Client: The target is the OTU domain of the putative ubiquitin thioesterase otu1 from Schizosaccharomyces pombe: IALRVMPDDNSCLFRALSKPLGFSPYELREIVANQVLSNPDIYSTAILGKPSIEYASWIRKETSWGGYIELSILSSHFGVEICSVDVKTGRVDSYNPQPATGQRTYIVYSGIHYDLAALA

The starting nanobody, numbered sequentially like the target, is: EVQLVESGGGVVQPGRSLRLSCAASGFSLRFYPMHWVRQAPGKGLEWIGNIISPRMKNYNPSLKSLVTISRDDSTNTLYLQMNSLRAEDTAIYYCARIVNIGGTSSLDYWGKGTLVTVSS

Structure prediction before any mutation:
């Protein structure tokens, strides 16, 4: 996976998820913002580092870097596992490893990994 | 005011096909994972499948060859196509918007269901 620290593109995280999910980076930022605004008890200032209203405005900007908060929100919202592979260390962080959407389903989700492996 | 209204149920002969509809209002269907679930008389809930994003669908492996989930974003309507119906497919069929938020709670919206009776 080439999500190796989103080096030069502030939308790198969202661009990497755009292809497997079928949403634009803009749409993914909007989904995150709306989830933060709809659930202020969960996404508190203590977790976000700023009030939920300010965070939502911040993440909507193309200049704002996405991180683990955004991966957590998107994996939960869509009920899919998102794996982040650090290409330098091989470390894998998994978000939503057991989706809570009801009956068990086999979601082999690594769309970014699959696409990047095909290019490598 | 999220609302989900299923329709298209009724009595149908074995071997026939049937398409169920789920009209959504109060939200845009495109941006939310949507599920079909059924409950046969005297039995628990059985997950049929979902459509998570424009590019991702998942199906119960035991039903995969018999059902197709689709949606029409322009009419905000979710569909379940069922083929080669059998008596054991007699059930109340529900559409649902099921989202796990932050791992602490889920925000579930369910329709009232539509009855499908497969009888000769």
């Amino acid at each position: 996976i080439a999500l190796r620290v989103m080096p030069d593109d502030n939308s790198c995280l969202f661009r990497a998820l755009s292809k497997p999910l079928g949403f634009s980076p803009y749409e993914l930022r909007e989904i995150v913002a709306n989830q933060v605004l709809s659930n202020p008890d969960i996404y508190s200032t203590a977790i976000l580092g700023k009030p939920s209203i300010e965070y939502a405005s911040w993440i909507r900007k193309e200049t704002s870097w996405g991180g683990y908060i955004e991966l957590s929100i998107l994996s939960s919202h869509f009920g899919v596992e998102i794996c982040s592979v650090d290409v330098k260390t091989g470390r894998v962080d998994s978000y939503n490893p057991q989706p809570a959407t009801g009956q068990r389903t086999y979601i082999v989700y690594s769309g970014i990994h699959y696409d990047l492996a095909a290019l490598a | 005011e999220v609302q989900l209204v299923e329709s298209g149920g009724g009595v149908v002969q074995p071997g026939r096909s049937l398409r169920l509809s789920c009209a959504a209002s109060g939200f845009s269907l495109r941006f939310y994972p949507m599920h079909w679930v059924r409950q046969a008389p005297g039995k628990g809930l059985e997950w049929i499948g979902n459509i998570i994003s424009p590019r991702m669908k998942n199906y119960n492996p035991s039903l995969k060859s018999l059902v197709t989930i689709s949606r029409d974003d322009s009419t905000n309507t979710l569909y379940l196509q069922m083929n080669s119906l059998r008596a054991e497919d007699t059930a109340i069929y529900y559409c649902a918007r099921i989202v796990n938020i932050g791992g602490t709670s889920s925000l579930d919206y369910w329709g009232k269901g539509t009855l499908v009776t497969v009888s000769s």

Consultant: All structures and changes in binding here are computed predictions, not measurements.

Client: What does P33F do? Pro33 in CDR1 rests against the target's Phe78.

Consultant: This candidate is less likely to bind, by the model, and is dropped. No reliable pose emerges; perhaps the ring lacks room.

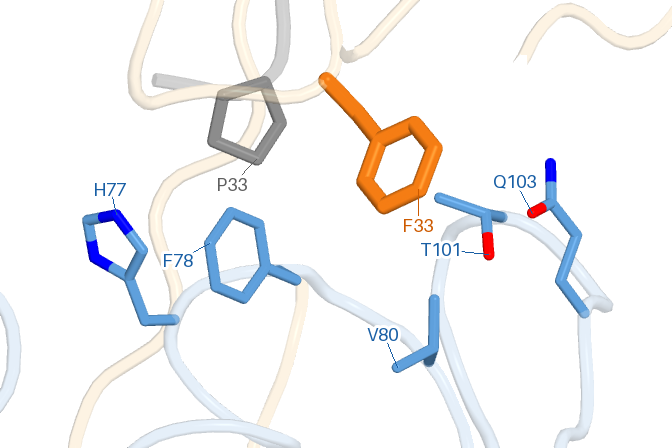
P33F near target Phe78 and Thr101, with the old side chain gray, the new one orange and target residues blue. Here and below, any dashes link polar atoms that lie close in one sampled model; a bond that most other predictions lack is treated as absent in the text.

Client: And P33A/I52V/K57I/V99T? On the target, Pro33 meets Phe78, Ile52 grazes Phe78 and Val80, Val99 grazes His77, and Lys57 has no steady partner.

Consultant: The model finds binding far more likely, so this becomes the parent for further mutations. Ala33 makes only light contact, Val52 packs against target Thr101, and Thr99 against target His77. Binder Asn100 gains hydrogen bonds to target Ser76 and Asn96. Smaller side chains may allow closer seating, though no mutation can be credited alone.

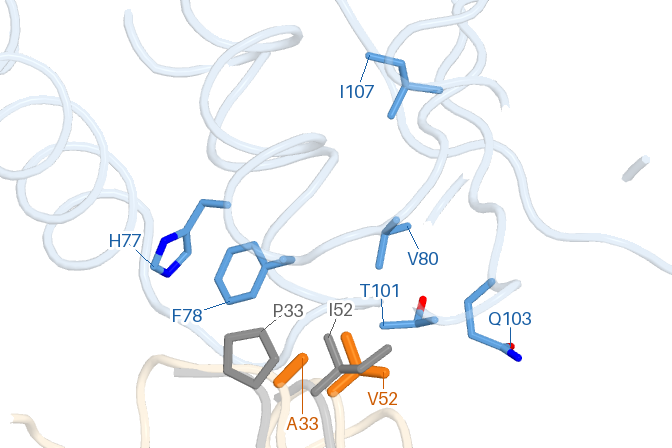
I52V and P33A near target Phe78, Val80 and Thr101.

Client: What about I101T in CDR3? Ile101 lies against target Ser76 and His77.

Consultant: It is slightly more likely to bind, by the model, and is kept. Threonine only brushes that pair and target Gln35, Asn39, Ile42 and Tyr43. A small polar group may suit this partly polar patch.

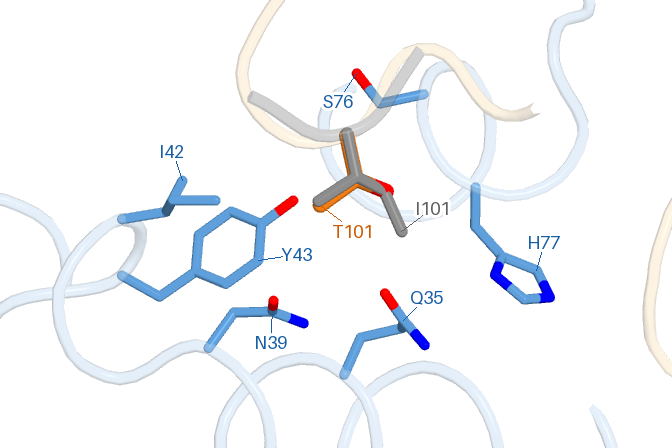
I101T near target Asn39, Ser76 and His77.

Client: And T101Q, replacing that lightly touching threonine?

Consultant: Binding is predicted to be less likely, so threonine stays. Glutamine reaches target Ile42, and binder Gly103 bonds to target Ser76. The longer side chain may shift the loop unfavorably.

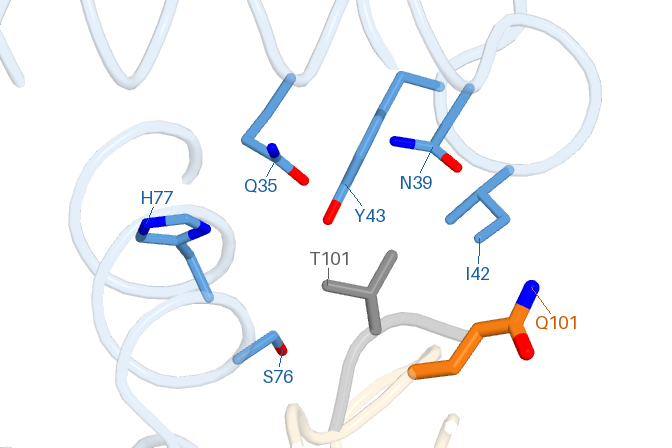
T101Q near target Ile42 and Ser76.

Client: How does S28T/V52I/R55E/N100T fare? Ser28 has no steady contact. Val52 meets target Thr101, Arg55 target Lys19 and Gly22, and Asn100 target Ser76, Asn96 and Ala100.

Consultant: By the model, it is far less likely to bind than the parent. Without a dependable pose, the cause stays unclear.

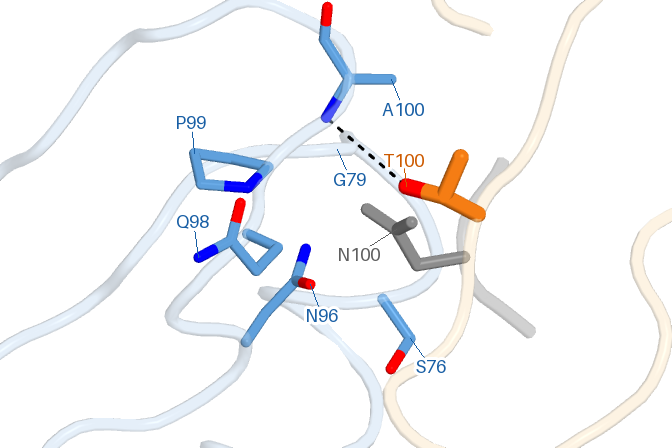
N100T near target Ser76, Asn96 and Ala100.

Client: What of T99N alone? Thr99 sits against target His77.

Consultant: That makes binding far less likely in the model, with no trustworthy pose. Asparagine lacks the compact, methyl-bearing branch of threonine and valine, which may support the loop here.

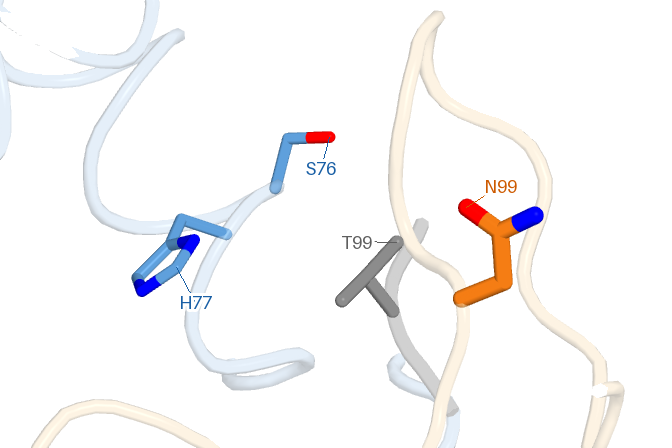
T99N near target Ser76 and His77.

Client: And Y32N/H35L/R55K/T101H? Tyr32 contacts target His77, His35 target Thr101, and Arg55 target Lys19 and Gly22. Binder Thr101 skims the patch around target Ile42.

Consultant: The model rates it far less likely to bind and cannot place it confidently. Losing the packing rings of Tyr32 and His35 could matter, but neither is tested alone.

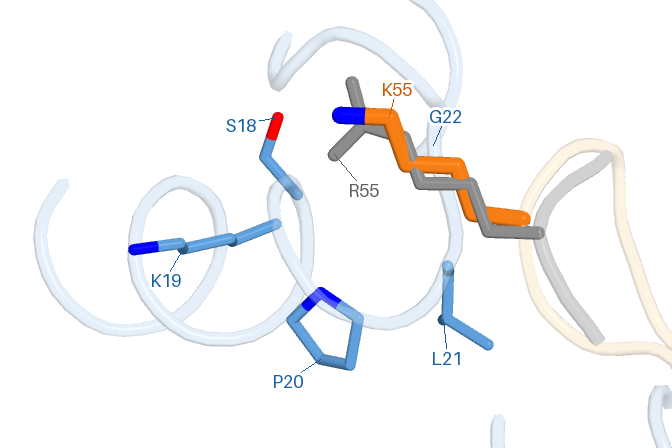
R55K near target Lys19, Pro20 and Gly22.

Client: What about N58A in CDR2? Asn58 leans on target Gln103.

Consultant: This candidate is predicted to be more likely to bind and becomes the parent. Alanine keeps that contact, while binder Asn50 gains hydrogen bonds to target Gln103 and the target's Thr101 backbone. Trimming may make room for those bonds, although binder Pro54 loses its packing.

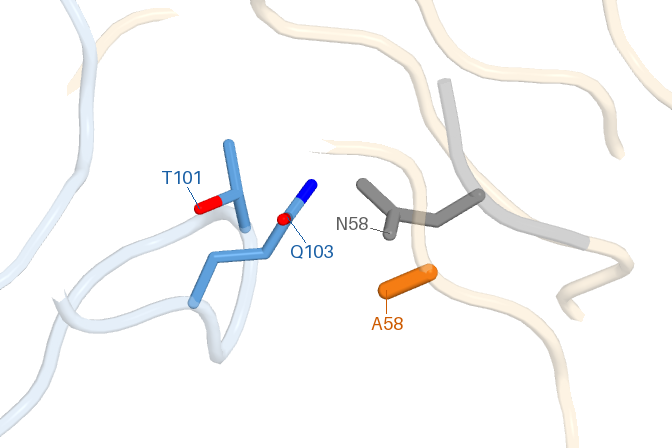
N58A near target Thr101 and Gln103.

Client: And S53Y? Ser53 bonds to the target's Pro20 backbone and touches its Leu21.

Consultant: Binding is about as likely, by the model, so serine stays. Tyrosine covers target Gly22 and Phe23, but binder Val52, Arg55 and Met56 each lose some packing, possibly cancelling the gain.

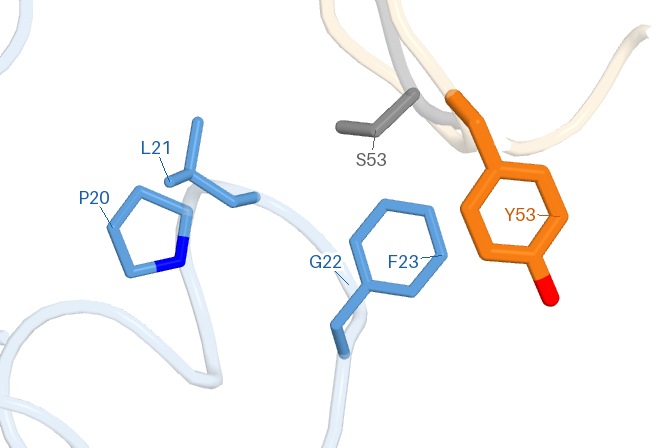
S53Y near target Pro20, Leu21, Gly22 and Phe23.

Client: What does S105K do? Ser105 in CDR3 hydrogen-bonds to target Ser38 and Asn39.

Consultant: It is more likely to bind, by the model, and is carried forward. Lysine only grazes those residues, but binder Ser106 now bonds to target Asn39, and binder Thr101 pairs backbones with target Ser76. The benefit may come from the loop resettling.

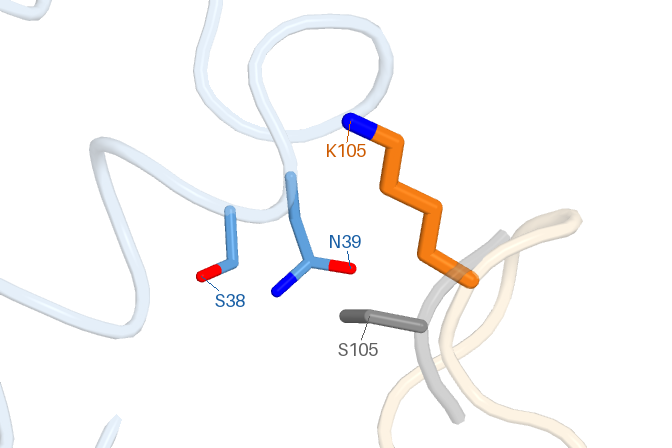
S105K near target Ser38 and Asn39.

Client: And R30Y/R55A/M56L/I98F? Arg30 forms a salt bridge with target Glu27 and contacts target Gly22 and Phe23. Arg55 meets target Lys19 and Pro20, Met56 meets target Pro20, Val80 and Gln103, and Ile98 grazes target Ala100.

Consultant: The prediction is that binding becomes far less likely. Tyr30 replaces the salt bridge with a hydrogen bond, Leu56 keeps only target Gln103, and Ala55 and Phe98 hardly engage. Losing the charge pair and methionine's flexible reach may both contribute.

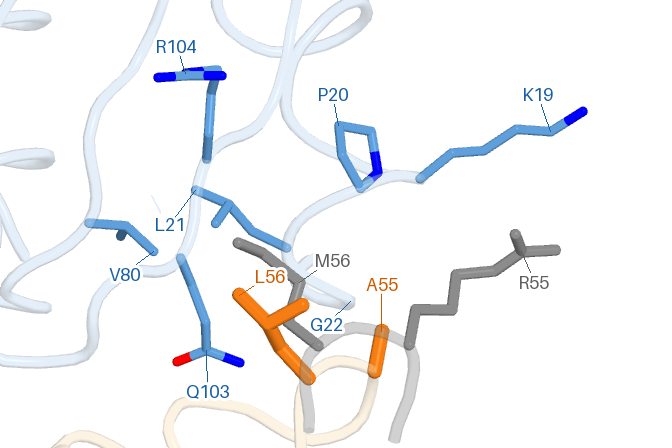
M56L and R55A near target Lys19, Pro20, Val80 and Gln103.

Client: How about V52I/N100T/G103L/S106I? Val52 nestles among target Phe78, Val80 and Thr101, and Asn100 bonds to target Ser76, Asn96 and Ala100. Gly103 skims target Ile42, and Ser106 bonds to target Asn39.

Consultant: The model judges it less likely to bind. Ile52 adds target Gln103, Thr100 bonds to target Ser76 and His77, Leu103 lies against target Ser76 and Asn96, and Ile106 disengages. The rearranged CDR3 may fit less well despite its new packing.

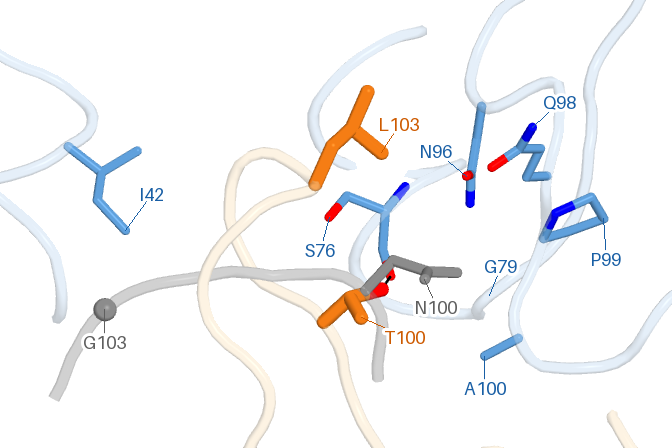
N100T and G103L near target Ile42, Ser76 and Asn96.

Client: And S53V/M56L/T99Q/N100G? Ser53 and Met56 both contact target Pro20, Thr99 meets target His77, and Asn100 holds those same bonds.

Consultant: Far less likely to bind, by the model. Val53 loses serine's hydrogen bond, Leu56 keeps only a backbone bond to target Gln103, Gln99 leaves target His77, and Gly100 makes only glancing contacts. Given T99N, replacing Thr99 is a plausible contributor.

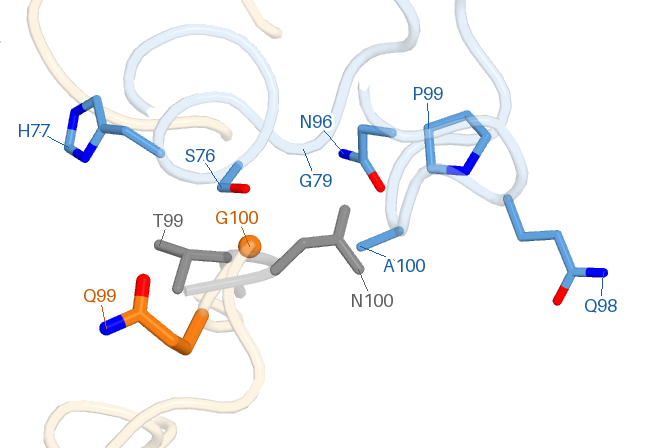
N100G and T99Q near target Ser76, His77 and Asn96.

Client: What about I98V? Ile98 only brushes target Ala100.

Consultant: The modelled chance of binding is essentially unchanged, and the parent stays. Valine brushes the same residue, suggesting this position contributes little directly.

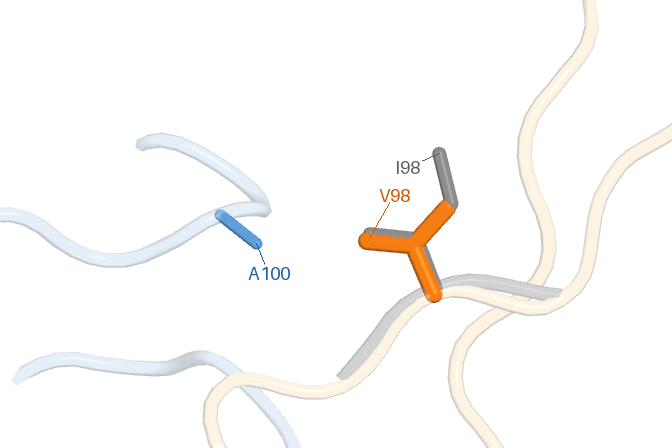
I98V near target Ala100.

Client: And Y32H/R55Q/N100Y/T101S? Tyr32 rests on target His77, Arg55 on target Lys19 and Pro20, and binder Asn100 and Thr101 pair backbones with target Ser76.

Consultant: In the model, this candidate is far less likely to bind. Gln55 keeps its packing, and Tyr100 and Ser101 still bond to target Ser76. However, His32 scarcely reaches target His77, and Tyr100 lacks asparagine's other bonds. These losses may add up.

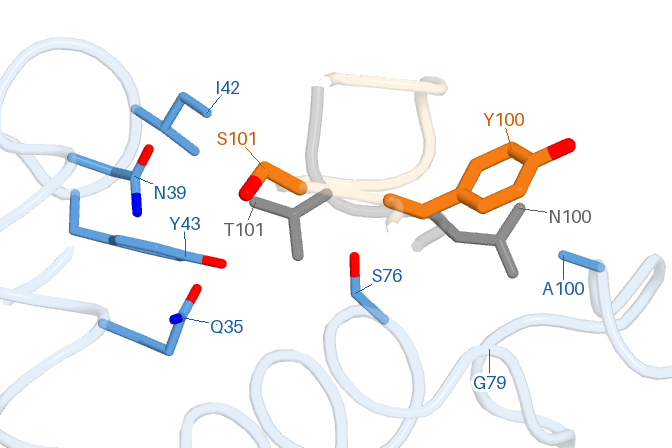
N100Y and T101S near target Ser76 and Ala100.

Client: What does G102I do? Gly102 lightly touches target Ile42.

Consultant: Binding becomes less likely, by the model. Isoleucine packs against target Ile42, while binder Ile57, Thr99 and Thr101 lose contacts. Those changes alone don't settle why; the loop may need glycine's flexibility.

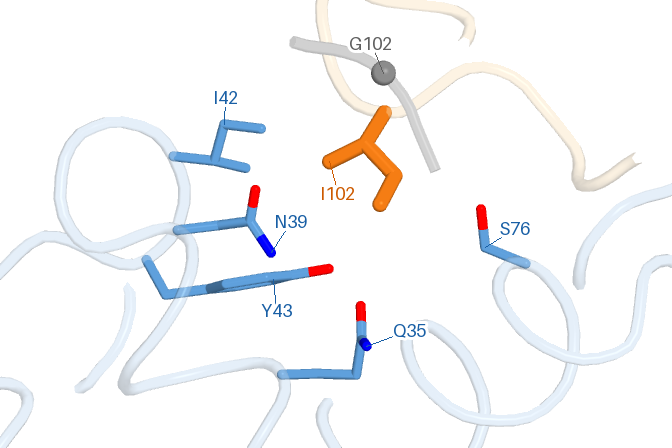
G102I near target Ile42 and Ser76.

Client: And R55A alone? Arg55 lies against target Pro20 and the similarly charged target Lys19.

Consultant: It is predicted to be about as likely to bind, so the parent stands. Alanine hardly touches either residue. Relief from charge repulsion may offset the lost packing.

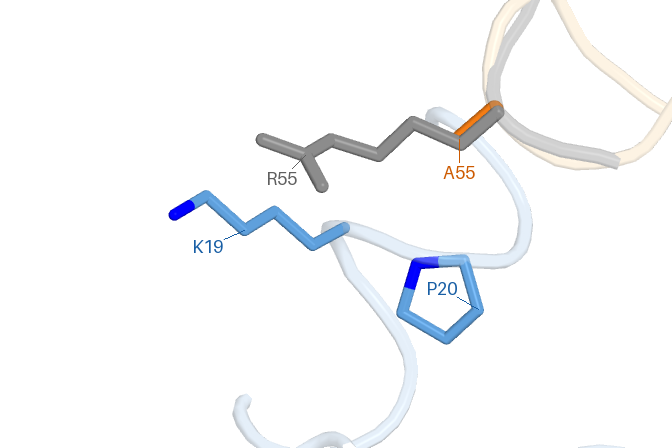
R55A near target Lys19 and Pro20.

Client: How about R55Y/M56N/T99R/S106I? Arg55 has those same partners, Met56 contacts target Pro20, Val80 and Gln103, Thr99 target His77, and Ser106 target Asn39.

Consultant: The model makes it far less likely to bind and gives no reliable pose. A long, charged residue replacing Thr99 is one suspect, but it isn't isolated.

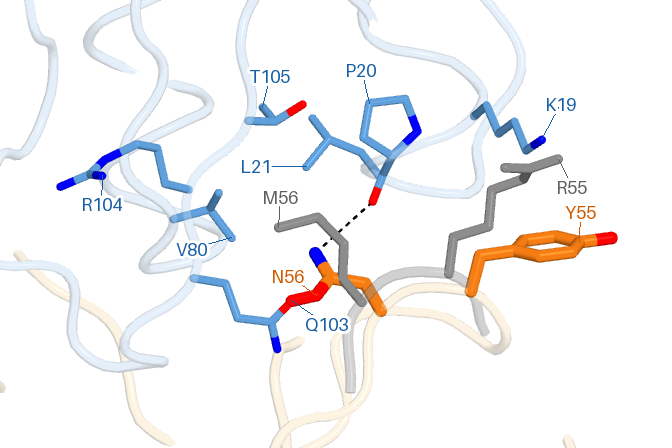
M56N and R55Y near target Lys19, Pro20, Val80 and Gln103.

Client: And N100K? Asn100 bonds to target Ser76, Asn96 and Ala100 and touches target Pro99.

Consultant: The likelihood of binding is much the same, by the model, so asparagine stays. Lysine retains only a backbone bond to target Ser76, while binder Thr101 settles against target Asn39, Ile42 and Tyr43, perhaps compensating.

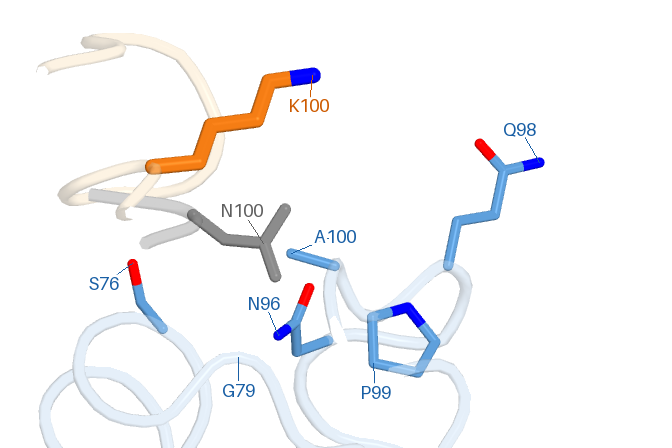
N100K near target Ser76, Asn96 and Ala100.

Client: Which design is best overall?

Consultant: The one carrying P33A/I52V/K57I/N58A/V99T/I101T/S105K. By the model, it is far more likely to bind than the start, with a confidently predicted interface: EVQLVESGGGVVQPGRSLRLSCAASGFSLRFYAMHWVRQAPGKGLEWIGNIVSPRMIAYNPSLKSLVTISRDDSTNTLYLQMNSLRAEDTAIYYCARITNTGGTKSLDYWGKGTLVTVSS

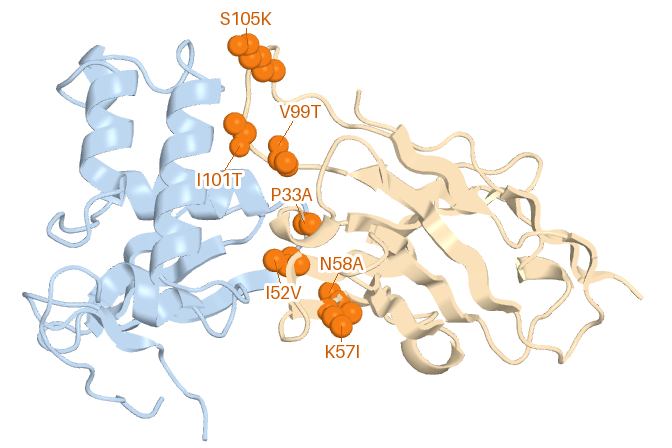
The final complex, with the target pale blue, the binder pale orange and side chains that differ from the start as orange spheres.

Client: What does this target want from a binder?

Consultant: The predictions favor contact from all three loops. In CDR1, Arg30 pairs with target Glu27, while aromatic Phe31 and Tyr32 cover target Phe23, Ile31 and His77. In CDR2, hydrophobic Val52 and Met56 cover target Pro20, Phe78 and Val80, and a small residue at 58 appears to help Asn50 form hydrogen bonds. CDR3 does best with compact threonines at 99 and 101 and backbone bonds to target Ser76.

Binder positions 53, 55, 98 and 100 each tolerate the one mutation tried there alone. The predictions disfavor phenylalanine at 33, asparagine at 99, glutamine at 101 and isoleucine at 102. They also argue against replacing Arg30, Tyr32 or Met56, or putting long side chains at 99, though that evidence comes only from combined mutations.